The target is 3-dehydroquinate dehydratase from Alphaproteobacteria.

Target sequence: MHKIWVINGPNLNLLGQRNLDHYEGQTFDELTQLLHTKAKEMDLIVECRQSNHEGDLVDWIQAAKSQVEGIIINAGGLTHTSVSIHDALEILECPKIEVHISNIYAREEFRRKSLVSPVVNGMIAGFGQKGYILALEHIKTLIKANN

Starting minibinder sequence: GDDDDEFIERFFKALKRLFKELDVDDKGRPIYIVLRVKDKKGRDKAIELASEILKRFPDVKAIQIEFIN

The predicted pose of the binder on its target:
């Protein structure tokens, strides 16, 4: 079984809690439970991690080298600002998939505004929370291709 | 292989209307994909299509949707 970390950056812990969104999406805890269930169906072991702190994400990316076979990352707003996360991802050699729930990056310059996208294997955006399920499927494929 | 090239050509020809943007490499394989979505039904279809694309073309760099009217 392949071990994967799903790393979520700032504000992702608030998923599904905004009153203006009328609870149309799952909460972060519900997303975590769904990911564990889907990973088990795919013969994957998933750990989900979230922090509002850039340094925590950097530390987890560094630790991934010796502990997991792939990562799925949604760095939140740090996607557009963090050279530190970019540099940590660039060093990490396992399969890496970037995910975004929203497609606010669907403007013509979207791809050029992510500091994460140049240092990962692929990016999935705008599919809502099901983008994480697509990422699980995709990273399993990438891990198997490397073996 | 040659079967992969033939499949790629037929696949994207048949689904051309679903792509808002499709960038390909020098062999016609998808690199960057933006799928057109109008509503929830279209989004469900785009999720299924994205799953098949990612399975068939693991070197895709980006896949996303754009809501249109």
């Amino acid at each position: 079984m392949h071990k994967i970390w799903v790393i979520n950056g700032p504000n992702l812990n608030l998923l599904g809690q905004r009153n203006l969104d009328h609870y149309e999406g799952q909460t972060f805890d519900e997303l975590t439970q769904l990911l564990h269930t889907k990973a088990k169906e795919m013969d994957l072991i998933v750990e989900c991690r979230q922090s509002n702190h850039e340094g925590d994400l950097v530390d987890w990316i560094q630790a991934a080298k010796s502990q997991v076979e792939g990562i799925i990352i949604n760095a939140g707003g740090l996607t557009h600002t963090s050279v530190s996360i970019h540099d940590a991802l660039e060093i990490l050699e396992c399969p890496k998939i970037e995910v975004h729930i929203s497609n606010i990056y669907a403007r013509e310059e979207f791809r050029r505004k992510s500091l994460v996208s140049p240092v990962v294997n692929g990016m999935i955006a705008g599919f809502g929370q099901k983008g994480y399920i697509l990422a699980l499927e995709h990273i399993k494929t990438l891990i198997k291709a490397n073996n | 292989g040659d079967d992969d090239d033939e499949f790629i050509e037929r696949f994207f020809k048949a689904l051309k209307r679903l792509f808002k943007e499709l960038d390909v490499d020098d062999k016609g394989r998808p690199i960057y994909i933006v799928l057109r979505v109008k509503d929830k039904k279209g989004r469900d279809k785009a999720i299924e299509l994205a799953s098949e694309i990612l399975k068939r073309f693991p070197d895709v760099k980006a896949i996303q949707i754009e809501f249109i009217n």

All structures and effects on binding described here are computed estimates, not measurements.

## Candidate 1

Leu54Tyr replaces a leucine in the binder's second helix that rests against target Ile124 and His138. The candidate ranks far worse than the starting design, which serves as the reference until something outranks it. No reliable placement on the target emerges, perhaps because the rigid phenol ring is too large for the space leucine fills.

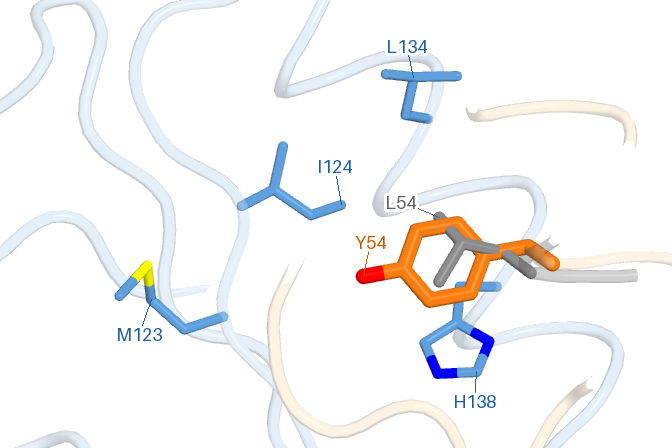
Leu54Tyr beside target Met123, Ile124, Leu134 and His138, with the old side chain gray, the new one orange and target residues blue. Here and below, any dashes link polar atoms that lie close in one sampled model; only those that persist from model to model count as bonds in the text.

## Candidate 2

In Ala46Asp+Leu54Tyr+Ile63Arg, the tyrosine is joined by changes at Ala46, which grazes target Phe127, and Ile63 in the third strand, whose side chain meets target Ile124 and Phe127. The combination is predicted to impair binding severely, and its pose is uncertain. Charges probably suit this nonpolar patch poorly, but Leu54Tyr alone could account for the result.

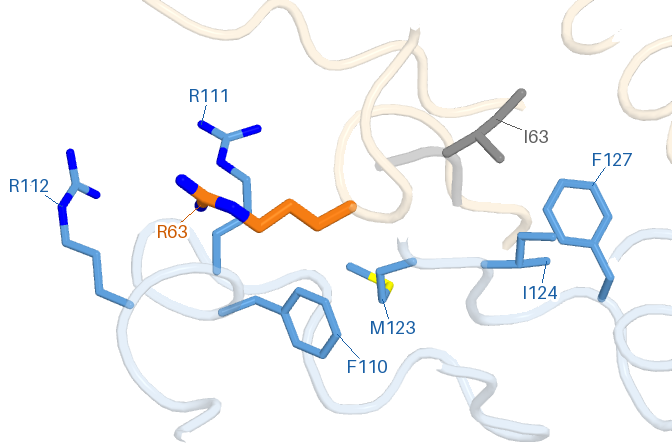
Ile63Arg, laid onto the reference pose, with target Phe110, Arg111, Arg112, Met123, Ile124 and Phe127.

## Candidate 3

Lys61Pro alters the loop just before the third strand, where the lysine's backbone hydrogen-bonds to that of target Met123. It ranks far worse, with no dependable bound arrangement. Proline restricts the backbone and lacks an amide hydrogen, either of which might disturb the pairing with the target's strand.

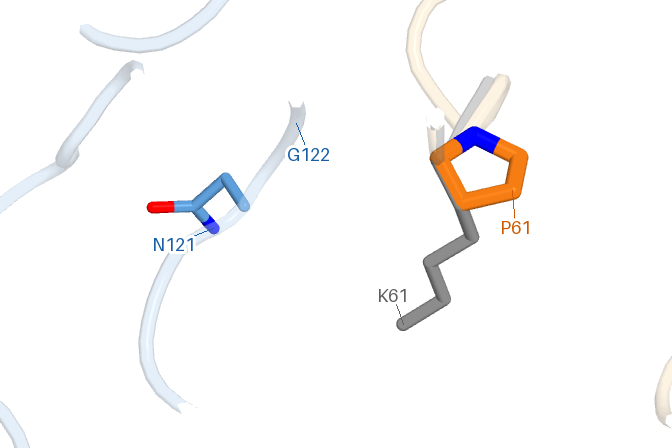
Lys61Pro with target Asn121 and Gly122.

## Candidate 4

Ala50Ser adds a hydroxyl to a helix residue lying against target Phe127 and Leu134. This is predicted to impair binding greatly. The serine keeps Phe127 but loses Leu134, and binder Ile65 leaves target Gly126, although binder Lys61 gains hydrogen bonds to the backbone of target Ser117 and Val120. The likely cost is a polar group without a partner among hydrophobic side chains.

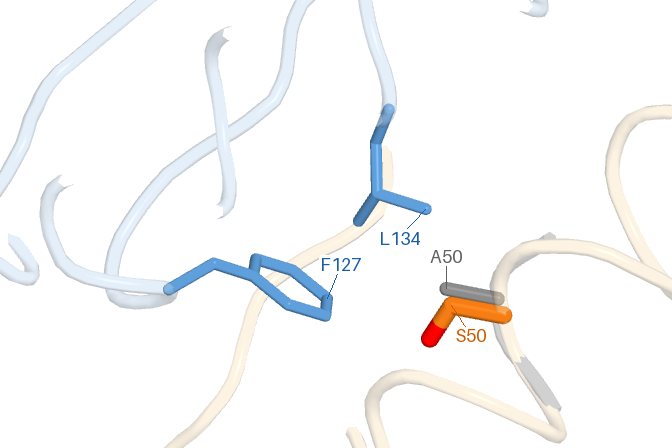
Ala50Ser with target Phe127 and Leu134.

## Candidate 5

Leu54Met exchanges the leucine on target Ile124 and His138 for a longer, unbranched side chain. The result ranks far worse and cannot be placed with confidence. Since methionine is also nonpolar, the position appears to depend on shape as well as hydrophobicity.

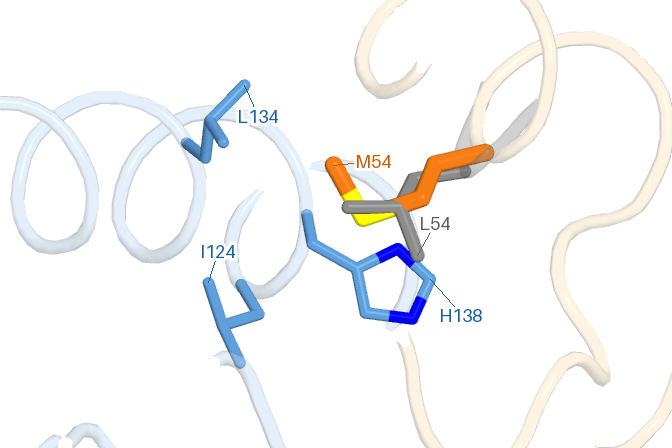
Leu54Met with target Ile124, Leu134 and His138.

## Candidate 6

Glu21Asn+Ser51Lys+Ala62Tyr involves Glu21, which has no stable target contact, Ser51, which hydrogen-bonds to target Glu137, and Ala62, which sits on target Met123. Together the replacements are predicted to impair binding sharply. The pose is unresolved, so nothing shows that lysine pairs with Glu137. Crowding at 51 or 62 is plausible, but neither change is isolated.

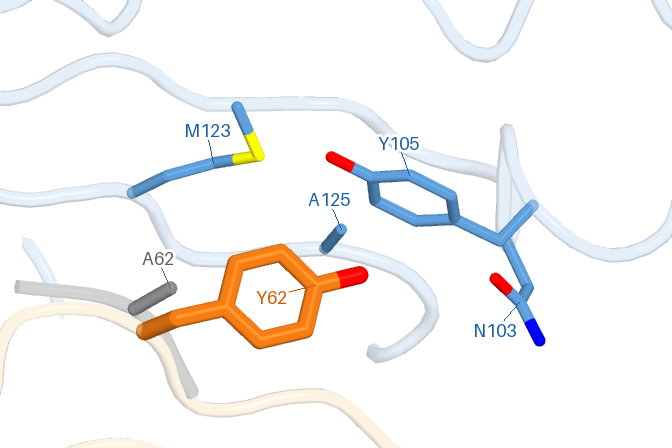
Ala62Tyr with target Asn103, Tyr105, Met123 and Ala125.

## Candidate 7

Leu54Phe puts a plain aromatic ring where leucine meets target Ile124 and His138. It ranks far worse than the reference, again without a trustworthy pose. This suggests that tyrosine's hydroxyl is not the main difficulty in candidate 1, and that the ring itself fits badly.

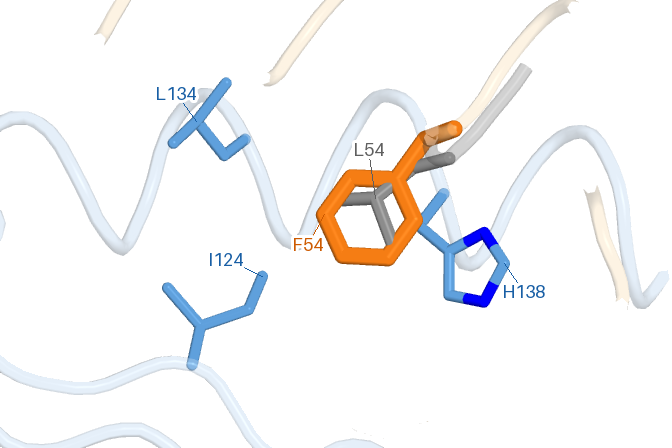
Leu54Phe with target Ile124, Leu134 and His138.

## Candidate 8

Asp23Asn+Ile63Val+Glu66Asp is a set of conservative replacements. Asp23 has no lasting target contact, Ile63 lies on target Ile124 and Phe127, and Glu66 only brushes target Asn103. The candidate ranks far worse, and its position on the target is unclear. Valine may underfill the space at 63, though the other replacements could contribute.

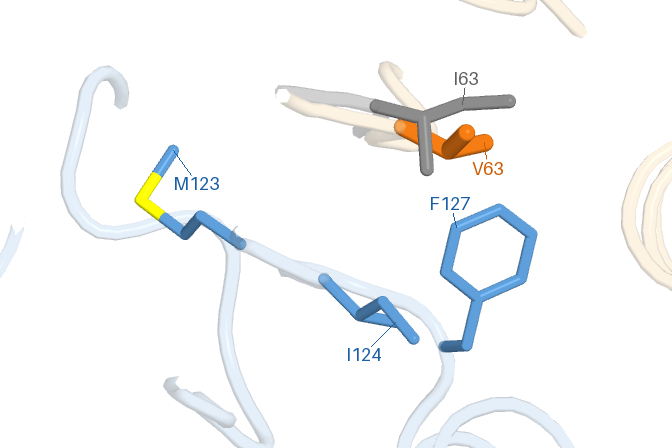
Ile63Val with target Met123, Ile124 and Phe127.

## Candidate 9

Arg43Asn+Ala62Leu+Ile63Lys changes Arg43, which leans on target Phe127, and the strand residues covering target Met123, Ile124 and Phe127. Binding is predicted to be heavily impaired, with no convincing complex. A lysine charge in the hydrophobic site at 63 is a reasonable suspect, but its effect cannot be separated from the rest.

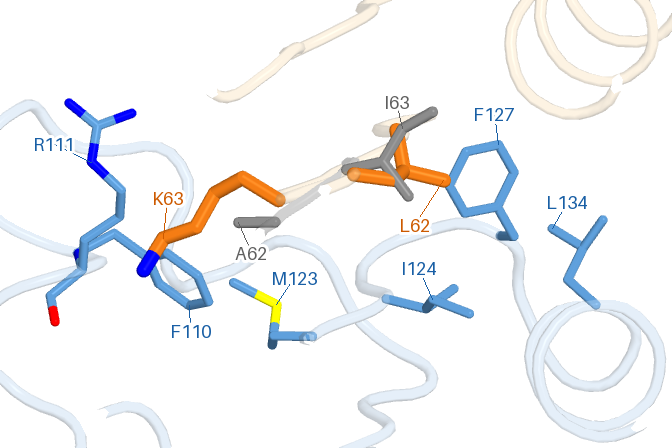
Ala62Leu+Ile63Lys, laid onto the reference pose, with target Phe110, Arg111, Met123, Ile124, Phe127 and Leu134.

## Candidate 10

Ala46Asp+Pro58Leu affects light contacts: Ala46 with target Phe127, and the loop residue Pro58 with target His138, Thr141 and Leu142. The pair ranks far worse and yields no reliable pose. Ala46Asp also appears in candidate 2, and a charge near Phe127 may be costly, but it is never tested alone.

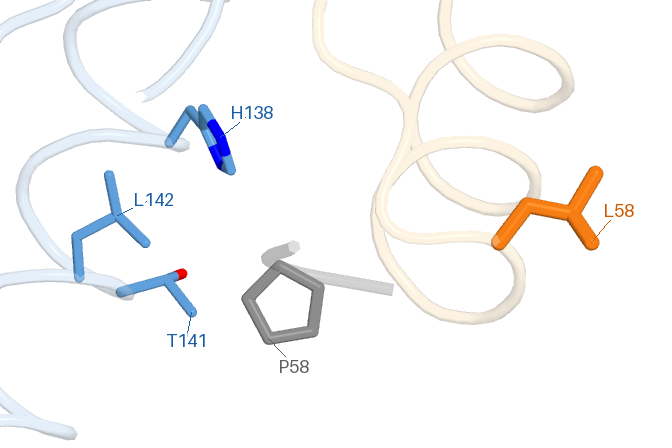
Pro58Leu, laid onto the reference pose, with target His138, Thr141 and Leu142.

## Candidate 11

Ile63Leu moves a methyl branch in the residue that contacts target Ile124 and Phe127 and pairs its backbone with target Met123 and Ala125. The replacement is predicted to impair binding greatly. The backbone bonds and Phe127 contact survive, but the Ile124 contact goes and the binder shifts. Isoleucine's branch near the backbone, which also favors strands, probably gives a fit that equal volume cannot reproduce.

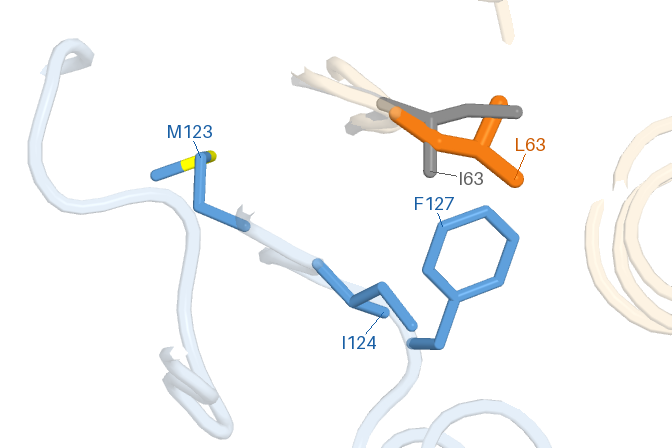
Ile63Leu with target Met123, Ile124 and Phe127.

## Candidate 12

Ser51Thr adds a methyl to the helix residue that hydrogen-bonds to target Glu137. It ranks worse. Threonine loses that bond and only skims target Leu134 and Glu137, possibly because its branching limits where the hydroxyl can point from a helix.

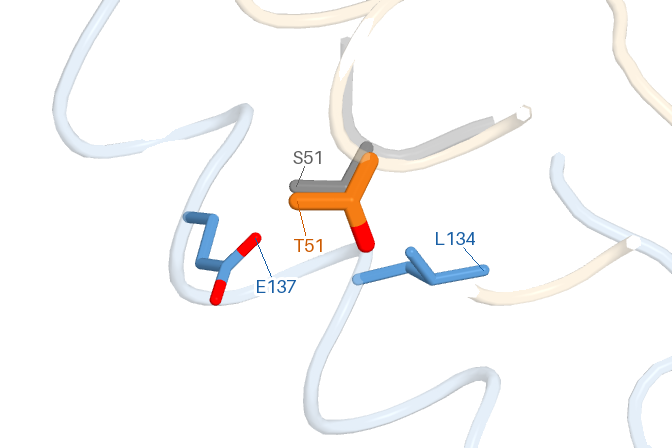
Ser51Thr with target Leu134 and Glu137.

## Candidate 13

Arg43Ile+Ala62Leu replaces residues resting on target Phe127 and Met123, respectively. The pair is predicted to impair binding. Ile43 makes no consistent target contact, while Leu62 keeps Met123 and reaches target Tyr105, and binder Asp44 gains a salt bridge to target Lys130. Losing the arginine may outweigh these gains, although neither replacement is tested separately.

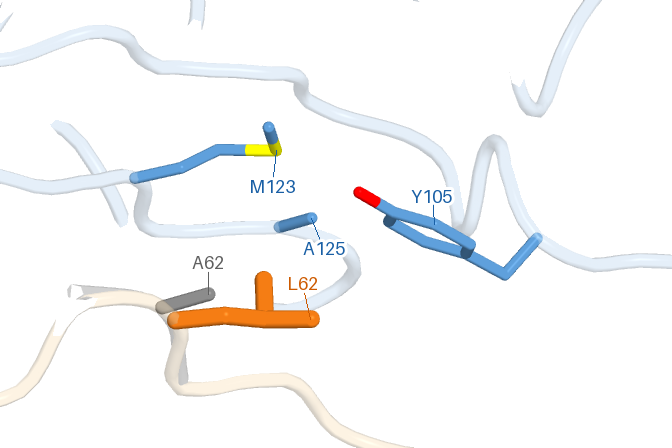
Ala62Leu with target Tyr105, Met123 and Ala125.

## Candidate 14

Tyr32Lys+Leu54Ile+Glu66Lys changes a tyrosine with no regular target contact, the leucine on target Ile124 and His138, and the glutamate grazing target Asn103. This candidate ranks worse. Lys32 and Lys66 add no contacts, and Ile54 meets target Leu134, Glu137 and His138. Binder Pro58 gains a backbone hydrogen bond to His138 and contact with target Thr141. However, both Ile54 and Ile63 lack packing against Ile124, which may explain the decline.

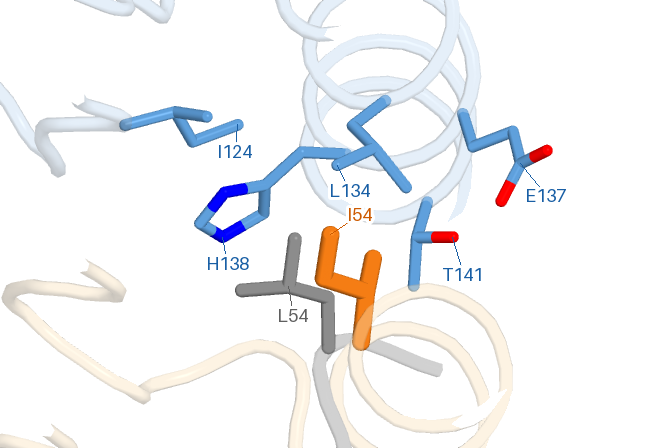
Leu54Ile with target Ile124, Leu134, Glu137, His138 and Thr141.

## Candidate 15

Asp23Glu lengthens an acidic side chain in the first strand that has no persistent target contact. It is predicted to improve binding and becomes the reference. Glu23 has no stable contact either, but binder Leu54 now packs against target Leu134 and hydrogen-bonds through its backbone to target His138 and Thr141. The effect seems indirect, and the contacts do not explain how it arises.

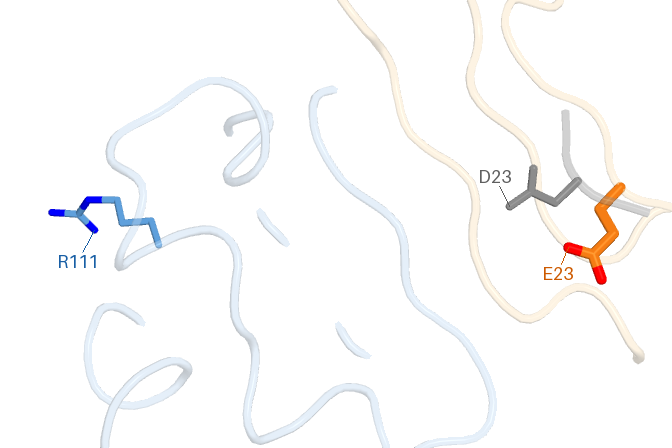
Asp23Glu with target Arg111.

## Candidate 16

Asp44Glu+Lys55His alters the second helix. In the new reference, Asp44 makes no sustained target contact, while Lys55 lies along target Glu137 and its backbone hydrogen-bonds to target Thr141. The candidate ranks far worse. Glu44 remains unengaged, His55 merely brushes Thr141, and binder Leu54 loses the contacts it just gained. The shorter, mostly neutral histidine may seat this part of the helix less well beside the glutamate, though Asp44Glu cannot be excluded.

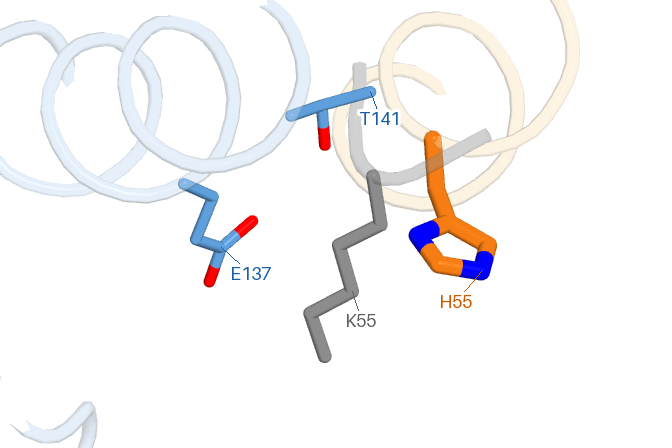
Lys55His with target Glu137 and Thr141.

## Candidate 17

Pro58Ala+Ala62Met shrinks a loop residue now packed against target Thr141, Leu142 and Ala145, and enlarges the strand residue on target Met123. The pair ranks better, and both replacements join Asp23Glu in the reference. Ala58 touches the target helix only lightly, Met62 reaches target Tyr105, and binder Gln64 gains a hydrogen bond to target Asn103. Binder Leu35 loses target Phe127, and binder Val60 loses its backbone bond to target His138. Flexible methionine against an aromatic ring is a plausible benefit, but the loop change may share the credit.

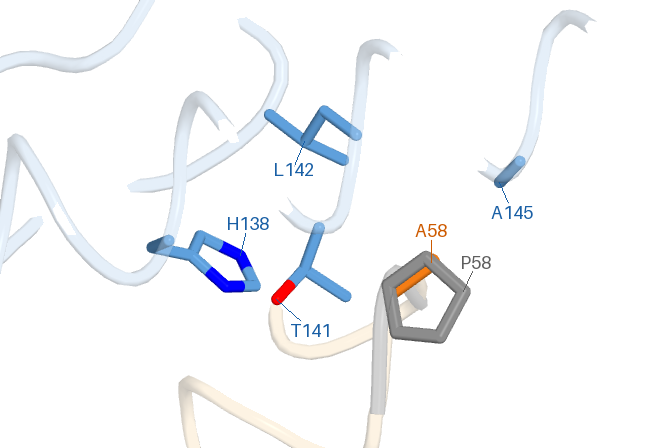
Pro58Ala with target His138, Thr141, Leu142 and Ala145.

## Candidate 18

Lys61Arg+Gln64Val+Ile65Leu spans the binder's pairing edge. Lys61 bonds backbone to backbone with target Met123. Gln64 hydrogen-bonds to target Asn103 and lies on target Tyr105 and Ala125. Ile65 covers target Gly126 and Phe127, with backbone bonds to Asn103 and Ala125.

The set is predicted to improve binding and is carried forward. The new residues retain the strand pairing and their packing partners, while the Asn103 bonds disappear and binder Ile47 leaves target Phe127. Valine's preference for strands may help, but no new contact explains the gain, and no single replacement can be credited.

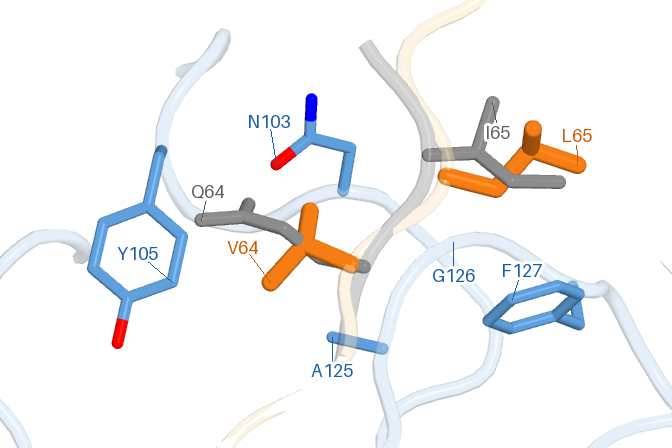
Gln64Val+Ile65Leu with target Asn103, Tyr105, Ala125, Gly126 and Phe127.

## The resulting design

Candidate 18 is the best overall and ranks far better than the start, with a confidently predicted interface. It carries Asp23Glu+Pro58Ala+Lys61Arg+Ala62Met+Gln64Val+Ile65Leu.

Final sequence: GDDDDEFIERFFKALKRLFKELEVDDKGRPIYIVLRVKDKKGRDKAIELASEILKRFADVRMIVLEFIN

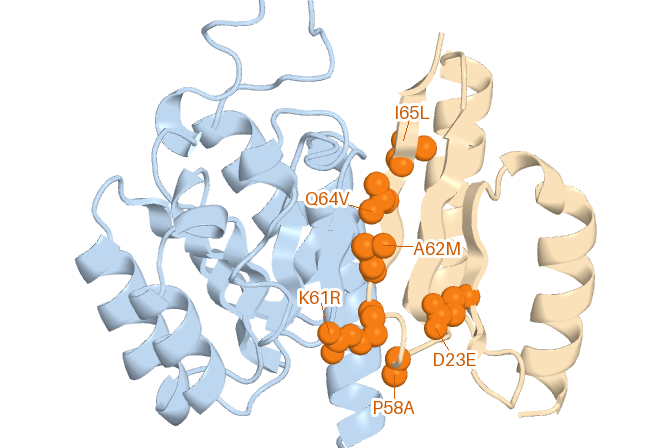
The whole final complex, with the target pale blue, the binder pale orange and side chains that differ from the start as orange spheres.

## What this target wants

The predictions favor a binder that pairs a strand with target Met123 and Ala125, through the backbone at positions 61, 63 and 65, and lays a helix over the neighboring hydrophobic patch. That patch, formed by target Ile124, Phe127 and Leu134, appears highly selective for shape. It favors Ala50, Leu54 and Ile63 on the binder, and even serine at 50, methionine at 54 or leucine at 63 ranks far worse alone.

Around this core, the favored helix keeps Ser51 for its hydrogen bond to target Glu137, the long Lys55 beside the same glutamate, and Ile47 against target Lys130. It also keeps Arg43, which in the final model forms a salt bridge with target Glu24 and a hydrogen bond to the backbone of target Phe127.

There is more freedom on either side of binder Ile63. The best-ranked combination presents nonpolar Met62 and Val64 to target Tyr105, and Leu65 to target Gly126 and Phe127. Like Ala58 and Arg61, these are supported only in groups, whereas Glu23 is favored on its own for no clear structural reason.

The predictions argue against proline at 61, aromatic rings at 54 and threonine at 51. Charges at 46 or 63 also look risky, though that evidence comes only from combined replacements.